The target was superoxide dismutase from Aeromonadales.

Target sequence: MSFAITPLKFEKTAVPFLSENTFNFHHGKHFQTYIDTANKLVAGTDYEGKTLEEIITTASGPLFNNAAQAWNHAFYFNCIGTAKKEVPAKLLELINANFDSFESFAEKFIASATTNFGSGWTWLVQTGPNFLKIVNTSNAGNPMVDGFTPLLTVDVWEHAYYLDYQNRRADYLKDFVEYIDWEFVASNLK

Starting nanobody, numbered sequentially along the chain: DVQLQESGGGSVQAGGSLTLSCTASGLVSRIDVMGWYRQAPGKERELIATIFSGLIALYKDSVQGRFIITRDNTGDNTKSTVTLQMNRLKPEDTAVYYCNTWARSANKNTWGQGTRVTVSS

The two are predicted to dock like this:
């Protein structure tokens, strides 16, 4: 079975803080390239028929990098919404319990992503039934390798935001947080 | 510090082409992003094309398909040249064009002096 690009759940012009051309490149070319490369690398190997998640937790080297980046990008695009949304009550209770308030969570998430040096990802993960954590990964890193459940991610590779924000990563992150698809994020809870 | 030398620019009729060039030199760290901004009369300066050290190029909608940014990474990490090929120019492209470089390690932007481009109808 071949991996396929996950279509965007919105029109490329519908996200107020990212331009259509950012999506044309980031989804249409960049994400597609990771999918294509992952398919080439699994063909004719024992990884044929494995999910991206199985590959992420068992593979190394180029196969890991391409599978993880394919998964990370699909997940990231699903975290993006077109309108400001309320956090579902169940997730908000966990956020309040782990971070004191939504506002404190947002500040910590933005700070962590802003200071994530270089290229990578910042995640909200579930580490147990009632425990949430903010983690950073570099490059293709993915928190499932540590047994964590991803809930939310933001891409801090410069190509994700540079056309719209240049070097102003913090401004990109503030707007990203305002437009998170919290229904999707909550659906990832275990 | 990074020093920028811009060249190119001038006046053309609509439909014409121009090429801008910018050479960045300096002793410090790798230049991670290079790009071209423009400022039309009465408008704010805007990024129109950017190119990363990995040669990925991104463009604003207004220039996509008409402008081509390229970057020469064949030198050492203290010198880079970025070029903007501007085709099928429109009067709306009339602006002062600025070369920009960004070095991640210093979080430092460096700007060229600006190059006027005038497109007559």
């Amino acid at each position: 079975m071949s991996f396929a690009i996950t279509p965007l759940k919105f029109e490329k012009t519908a996200v107020p803080f990212l331009s259509e051309n950012t999506f044309n490149f980031h989804h249409g070319k960049h994400f597609q390239t990771y999918i294509d490369t992952a398919n080439k690398l699994v063909a004719g190997t024992d990884y044929e028929g494995k999910t991206l998640e199985e590959i992420i937790t068992t593979a190394s080297g180029p196969l890991f990098n391409n599978a993880a980046q394919a998964w990370n990008h699909a997940f990231y695009f699903n975290c993006i919404g077109t309108a400001k949304k309320e956090v579902p009550a169940k997730l908000l209770e966990l956020i309040n319990a782990n971070f004191d308030s939504f506002e404190s969570f947002a500040e910590k998430f933005i700070a962590s992503a802003t200071t994530n040096f270089g290229s990578g990802w910042t995640w909200l993960v579930q580490t147990g039934p009632n425990f949430l954590k903010i983690v950073n990964t570099s490059n293709a890193g993915n928190p499932m390798v540590d047994g964590f459940t991803p809930l939310l991610t933001v891409d801090v590779w410069e190509h994700a935001y540079y056309l719209d924000y240049q070097n102003r990563r913090a401004d990109y992150l503030k707007d990203f947080v305002e437009y998170i698809d919290w229904e999707f994020v909550a659906s990832n809870l275990k | 510090d990074v020093q920028l030398q811009e060249s190119g620019g001038g006046s053309v009729q609509a439909g014409g082409s121009l090429t801008l060039s910018c050479t960045a030199s300096g002793l410090v760290s790798r230049i991670d992003v290079m790009g071209w901004y423009r400022q039309a009369p009465g408008k704010e300066r805007e990024l129109i094309a950017t190119i990363f050290s990995g040669l990925i190029a991104l463009y604003k909608d207004s220039v996509q398909g008409r402008f081509i940014i390229t970057r020469d990474n064949t030198g050492d990490n203290t010198k880079s040249t970025v070029t903007l090929q501007m085709n099928r120019l429109k009067p709306e492209d009339t602006a002062v064009y600025y070369c920009n470089t960004w070095a991640r390690s210093a979080n430092k932007n460096t700007w060229g002096q600006g190059t006027r481009v005038t497109v007559s109808s």

All structures and binding effects described here were computed, and none was measured.

## Step 1: Arg104 to Glu

The affinity of the Arg104 to Glu variant was predicted to sink far below that of the starting design, the first reference. In CDR3, Arg104 had rested against target loop residues Phe117 and Gly118 and formed a salt bridge with target Glu158. The variant could not be placed reliably. Facing one carboxylate with another may have contributed, at least in this background.

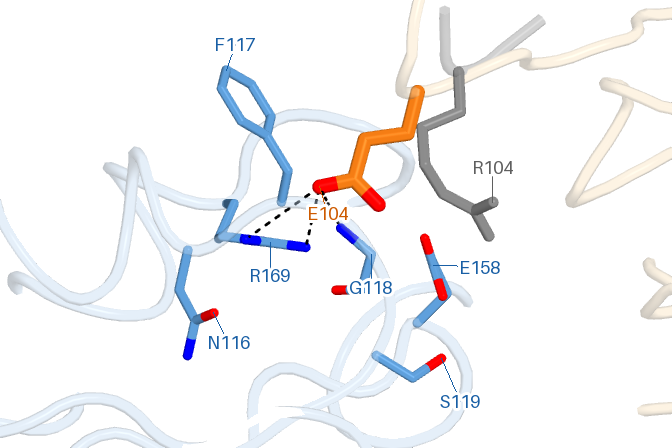
Arg104 to Glu near target Phe117, Gly118 and Glu158, with the old side chain gray, the new one orange and target residues blue. Throughout, dashed lines are the polar contacts of just the one model drawn; the text goes by what most predictions agree on, which may be fewer bonds.

## Step 2: Leu58 to Ile

Engineered into the reference, Leu58 to Ile greatly loosened predicted binding. This CDR2 leucine had lain against Phe25, on a target helix. Isoleucine is equally large but branches nearer the backbone. With no dependable model of the complex, the contacts could not explain so large an effect.

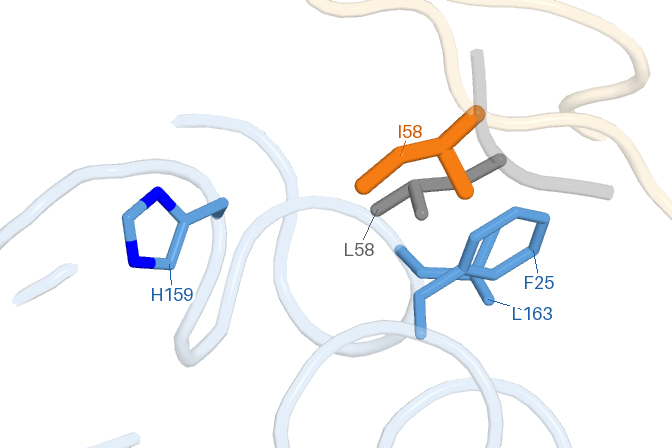
Leu58 to Ile beside target Phe25, His159 and Leu163.

## Step 3: Tyr59 to Leu

What Tyr59 to Leu produced was essentially unaltered predicted binding. The backbone of Tyr59, in CDR2, had hydrogen-bonded to target Asn21. The variant docked differently, with Leu59 making a backbone-to-backbone hydrogen bond to target Ser2 and touching Ala4. The result therefore said little about leucine at the original site, and the reference was retained.

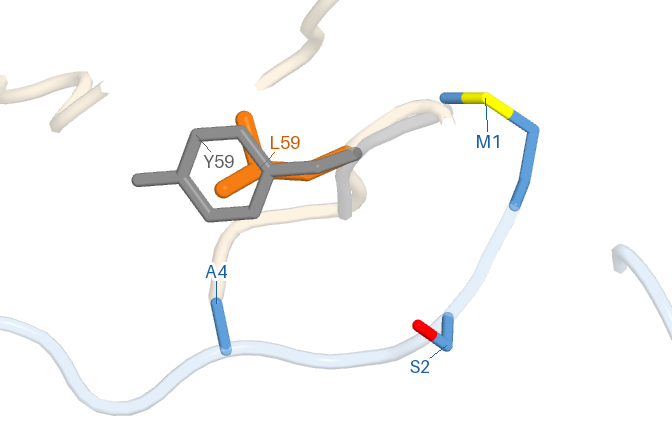
Tyr59 to Leu near target Met1, Ser2 and Ala4, with the old binder laid onto the new pose.

## Step 4: Trp102 to Leu and Arg104 to His

The predicted outcome of Trp102 to Leu with Arg104 to His was a large loss of target engagement. Trp102, in CDR3, had spread across target Glu158, Tyr162 and Asn167, while Arg104 supplied the salt bridge. No credible complex emerged. Leucine offers less surface, and histidine is shorter than arginine and mostly uncharged, so either could have been responsible.

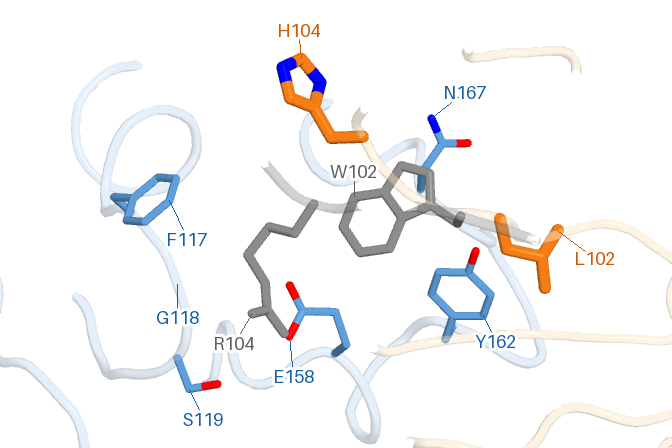
Trp102 to Leu and Arg104 to His, overlaid on the earlier pose near target Phe117, Glu158, Tyr162 and Asn167.

## Step 5: Tyr59 to Phe

The Tyr59 to Phe variant's computed affinity fell far below the reference, and its position on the target was uncertain. Only a hydroxyl group had been removed. Because the hydrogen bond to target Asn21 came from the backbone, which phenylalanine shares, the contacts did not account for the loss.

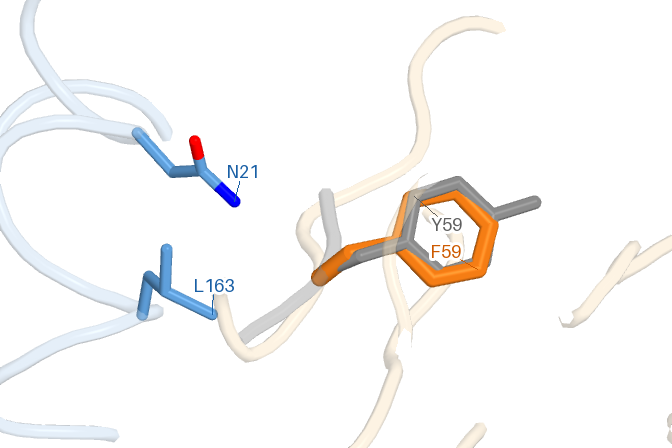
Tyr59 to Phe, overlaid on the earlier pose near target Asn21 and Leu163.

## Step 6: Phe52 to Arg and Tyr59 to Phe

Introduced together, Phe52 to Arg and Tyr59 to Phe sharply loosened modelled binding. The ring of Phe52, in CDR2, had sat against target helix residues Glu158, His159 and Tyr162. The variant found no convincing docking position. Since Phe59 alone had already fared badly, the arginine's share could not be judged here.

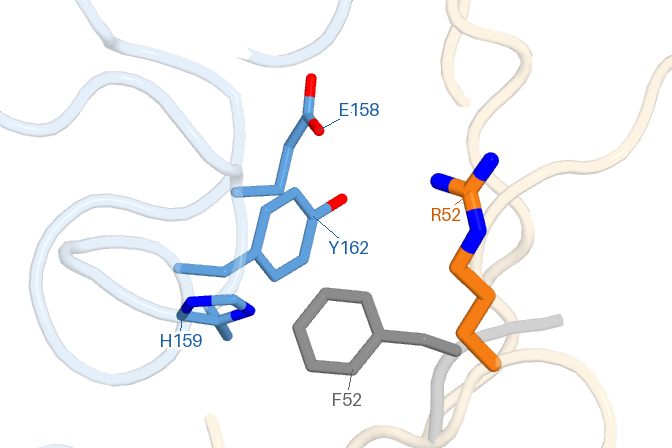
Phe52 to Arg, overlaid on the earlier pose near target Glu158, His159 and Tyr162.

## Step 7: Leu58 to Tyr

Leu58 to Tyr produced much weaker predicted binding. Leucine's contact with target Phe25 gave way to no reliable arrangement at all. Tyrosine is longer, more rigid and polar at its tip, and it may have been too large for the space beside the target ring.

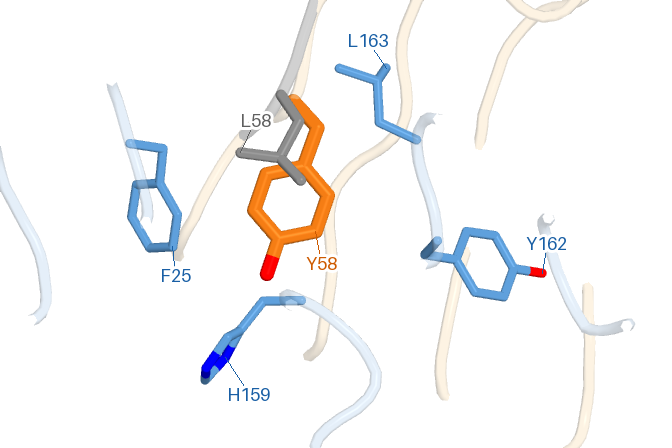
Leu58 to Tyr, overlaid on the earlier pose near target Phe25, His159, Tyr162 and Leu163.

## Step 8: Phe52 to Ile and Leu58 to Val

For Phe52 to Ile with Leu58 to Val, the computed outcome was a severe loss, again without a trustworthy complex. Both mutations kept a hydrophobic side chain but shrank it. They may have left gaps against target Tyr162 and Phe25, respectively, although their effects could not be separated.

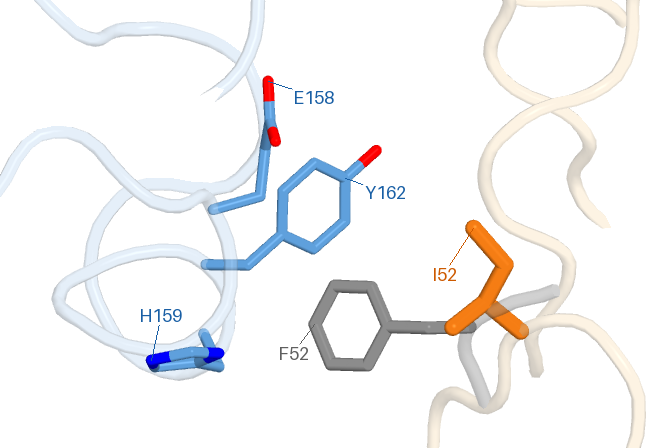
Phe52 to Ile, overlaid on the earlier pose near target Glu158, His159 and Tyr162.

## Step 9: Ile56 to Met and Ser105 to Trp

The variant carrying Ile56 to Met and Ser105 to Trp rose above the reference in predicted affinity. In CDR2, Ile56 had touched target Phe25, whereas the longer, more flexible methionine reached His159. In CDR3, Ser105 had made no consistent contact, and tryptophan only grazed target Phe117. Either addition might have helped. Both were carried forward in the new reference.

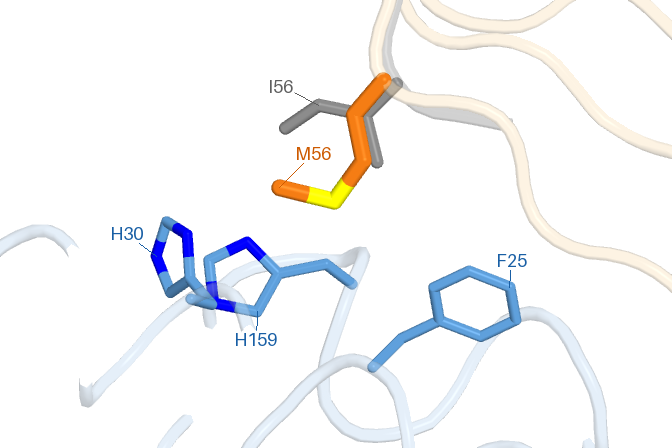
Ile56 to Met beside target Phe25, His30 and His159.

## Step 10: Thr50 to Val

Engineered into this reference, Thr50 to Val tightened predicted binding. The CDR2 threonine had only brushed target Tyr162 in that design, but valine settled against it. The two side chains have nearly the same shape, with a methyl in place of a hydroxyl, so the gain probably reflected a better nonpolar match to the ring. This variant became the reference.

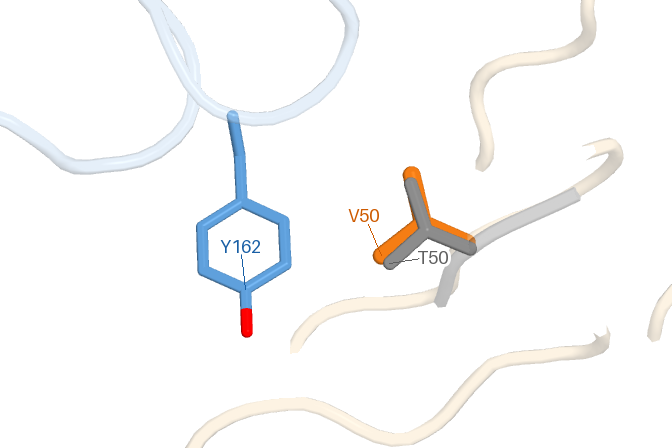
Thr50 to Val beside target Tyr162.

## Step 11: Phe52 to Trp

What Phe52 to Trp produced was weaker computed binding. Tryptophan kept the contacts with target Glu158, His159 and Tyr162 and even added a hydrogen bond to Glu158. However, binder Arg104 lost touch with target Gly118. The larger ring may have disturbed the neighbouring fit by more than the new bond repaid.

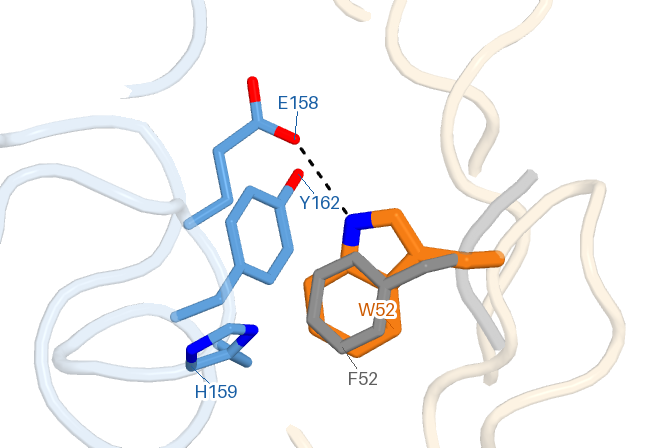
Phe52 to Trp beside target Glu158, His159 and Tyr162.

## Step 12: Phe52 to Arg

The predicted outcome of Phe52 to Arg, now alone, was a large loss, and the complex could not be modelled with confidence. A positive charge might have seemed suited to nearby target Glu158. The result suggested instead that the site depended on a compact, flat ring against target His159 and Tyr162.

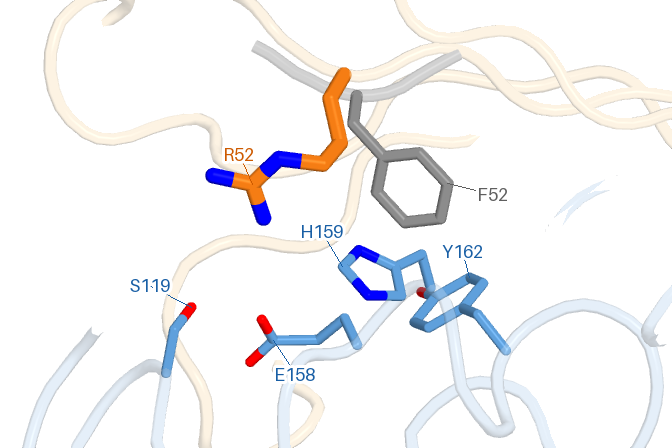
Phe52 to Arg, overlaid on the earlier pose near target Ser119, Glu158, His159 and Tyr162.

## Step 13: Met56 to Ile and Asn109 to Asp

With Met56 to Ile and Asn109 to Asp, expected affinity sank below the reference. Met56 had by now spanned target Phe25, His30 and His159, and isoleucine retained only Phe25. In CDR3, Asn109 had skimmed target Tyr162 and Asn167, while aspartate hydrogen-bonded to Asn167. Losing the histidine contacts may have outweighed that bond, but the new charge could also have been costly.

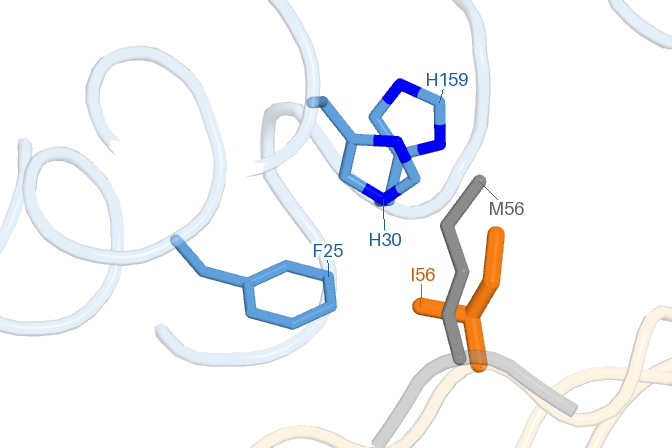
Met56 to Ile beside target Phe25, His30 and His159.

## Step 14: Leu58 to Ile and Tyr59 to Gln

Together, Leu58 to Ile and Tyr59 to Gln roughly preserved predicted binding. Ile58 kept leucine's contacts with target Phe25 and Leu163 and added His159, while Gln59 kept the backbone bond to Asn21. In the binder framework, Asp61 gained a backbone hydrogen bond to target Asn21 and was no longer close to the like-charged Glu20, but Leu47 lost target Gln166.

Isoleucine, so damaging in step 2, was thus tolerated among different neighbours. Neither mutation was kept.

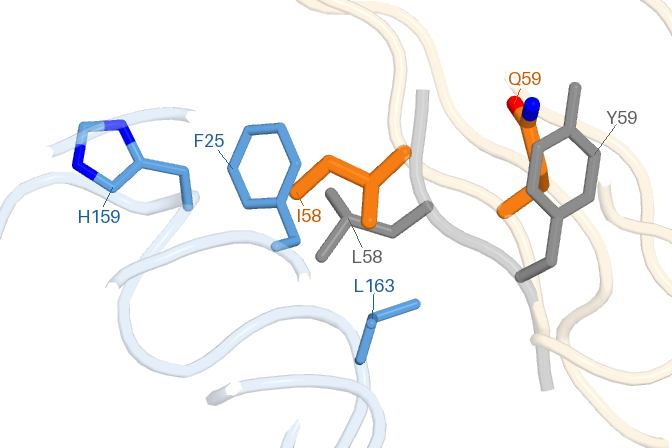
Leu58 to Ile and Tyr59 to Gln, with target Phe25, His159 and Leu163.

## Step 15: Tyr59 to Asp

Tyr59 to Asp produced tighter modelled binding. Aspartate retained the backbone bond to target Asn21, added a second hydrogen bond to it and touched Phe25. Framework Lys60 also gained a hydrogen bond to the backbone of target Leu163. The short carboxylate, a good partner for an amide, probably helped seat this segment, even though binder Leu47 lost target Tyr162 and Met56 lost Phe25. The variant became the reference.

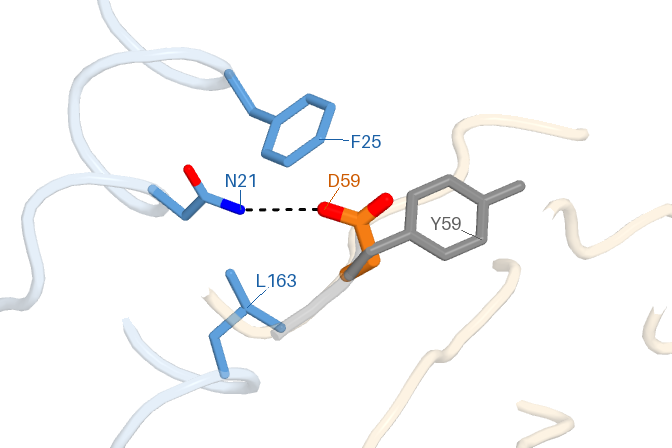
Tyr59 to Asp beside target Asn21, Phe25 and Leu163.

## Step 16: Asn109 to Lys

For Asn109 to Lys, the predicted outcome was a large loss. Like asparagine, lysine only skimmed target Tyr162 and Asn167, now along with Gln166, and binder Arg104 lost its contact with target Phe117. A long, charged side chain without a partner may have unsettled CDR3, though these small changes hardly explained the size of the drop.

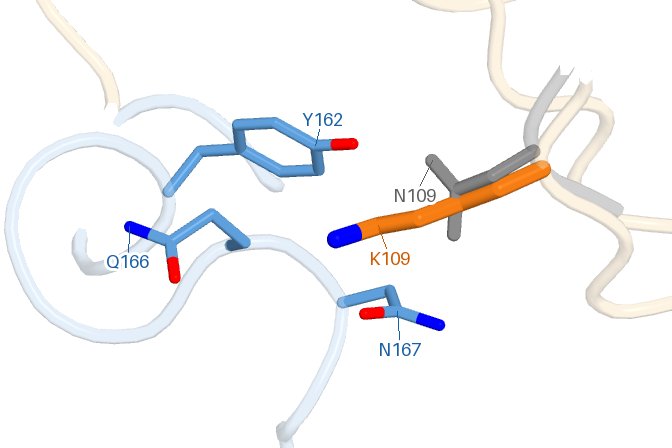
Asn109 to Lys near target Tyr162, Gln166 and Asn167.

## Step 17: Ala57 to Val

The Ala57 to Val variant's computed affinity dropped far below the reference. Either residue at this CDR2 position made only a glancing contact with target Phe25, so the effect appeared indirect. Binder Asp59 lost its added bond to target Asn21 and its contact with Phe25, and Leu47 lost target Leu163. The branched side chain may have shifted the surrounding segment.

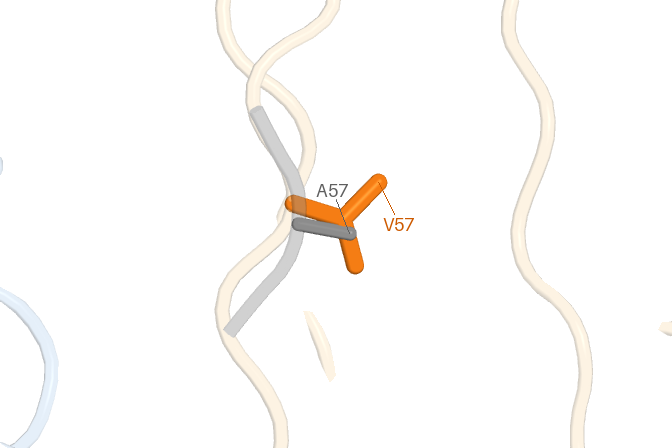
Ala57 to Val, with no target residue near enough to be drawn.

## Step 18: Met56 to Ile and Arg104 to Glu

Engineered into the reference, Met56 to Ile with Arg104 to Glu left predicted binding about level. Ile56 kept target His30 but lost His159. Glu104 lay unfavourably near target Glu158, yet it kept Phe117, hydrogen-bonded to the Gly118 backbone and formed a salt bridge with Arg169. Elsewhere, binder Trp105 settled on target Phe117, and Asp61 gained a backbone bond to Asn21 and drew clear of Glu20. Against this, binder Asp59 lost its added bond to Asn21, and Trp102 lost Glu158.

The new charge partner may explain why the reversal was tolerated here, unlike in step 1. The reference was retained.

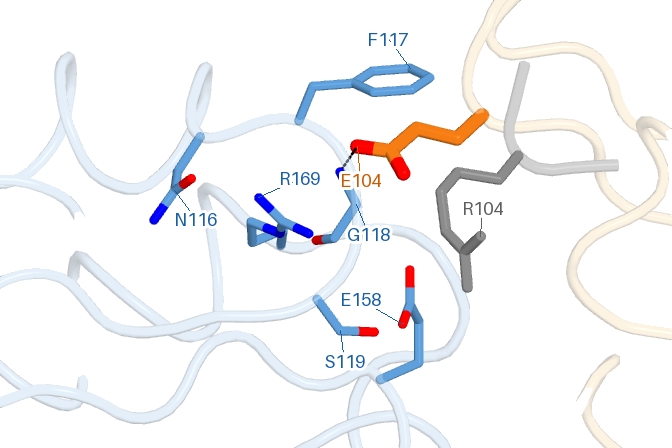
Arg104 to Glu near target Phe117, Gly118, Glu158 and Arg169.

## What the predictions favored

The best design came from step 15 and carried Thr50 to Val, Ile56 to Met, Tyr59 to Asp and Ser105 to Trp. It was predicted to bind far better than the starting nanobody, with a confidently modelled interface.

Final sequence: DVQLQESGGGSVQAGGSLTLSCTASGLVSRIDVMGWYRQAPGKERELIAVIFSGLMALDKDSVQGRFIITRDNTGDNTKSTVTLQMNRLKPEDTAVYYCNTWARWANKNTWGQGTRVTVSS

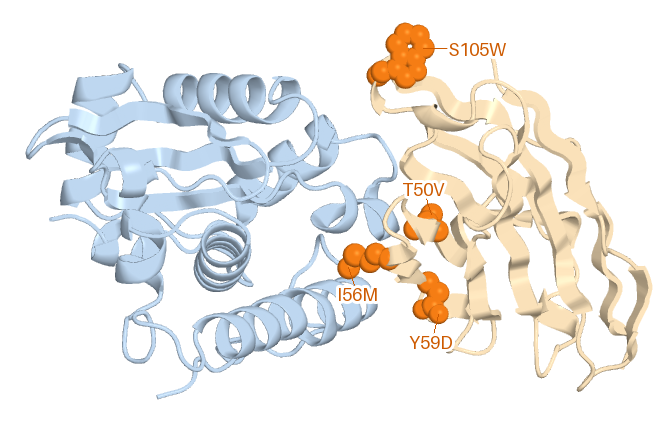
The final complex, with the target pale blue, the binder pale orange and side chains differing from the start as orange spheres.

The predictions favored close-fitting nonpolar side chains over the target's helices. Binder Val33, Val50, Phe52 and Trp102 gathered around target Tyr162, Met56 reached His30 and His159, and Leu58 covered Phe25, His159 and Leu163. Polar groups held the edges: binder Asp59 and Asp61 bonded to target Asn21, Lys60 to the Leu163 backbone and Asn107 to Asn167. Framework Tyr37 and Leu47 met target Gln166, and Arg104 paired with target Glu158 while resting on Phe117 and Gly118.

The models disfavored Trp or Arg at binder position 52, Val at 57, Tyr at 58, Phe at 59 and Lys at 109. Ile58 and Glu104 were tolerated only in later designs alongside other mutations, and brought no net gain. An added hydrogen bond was not enough by itself, and the favored designs combined such bonds with snug packing on the target's aromatic residues.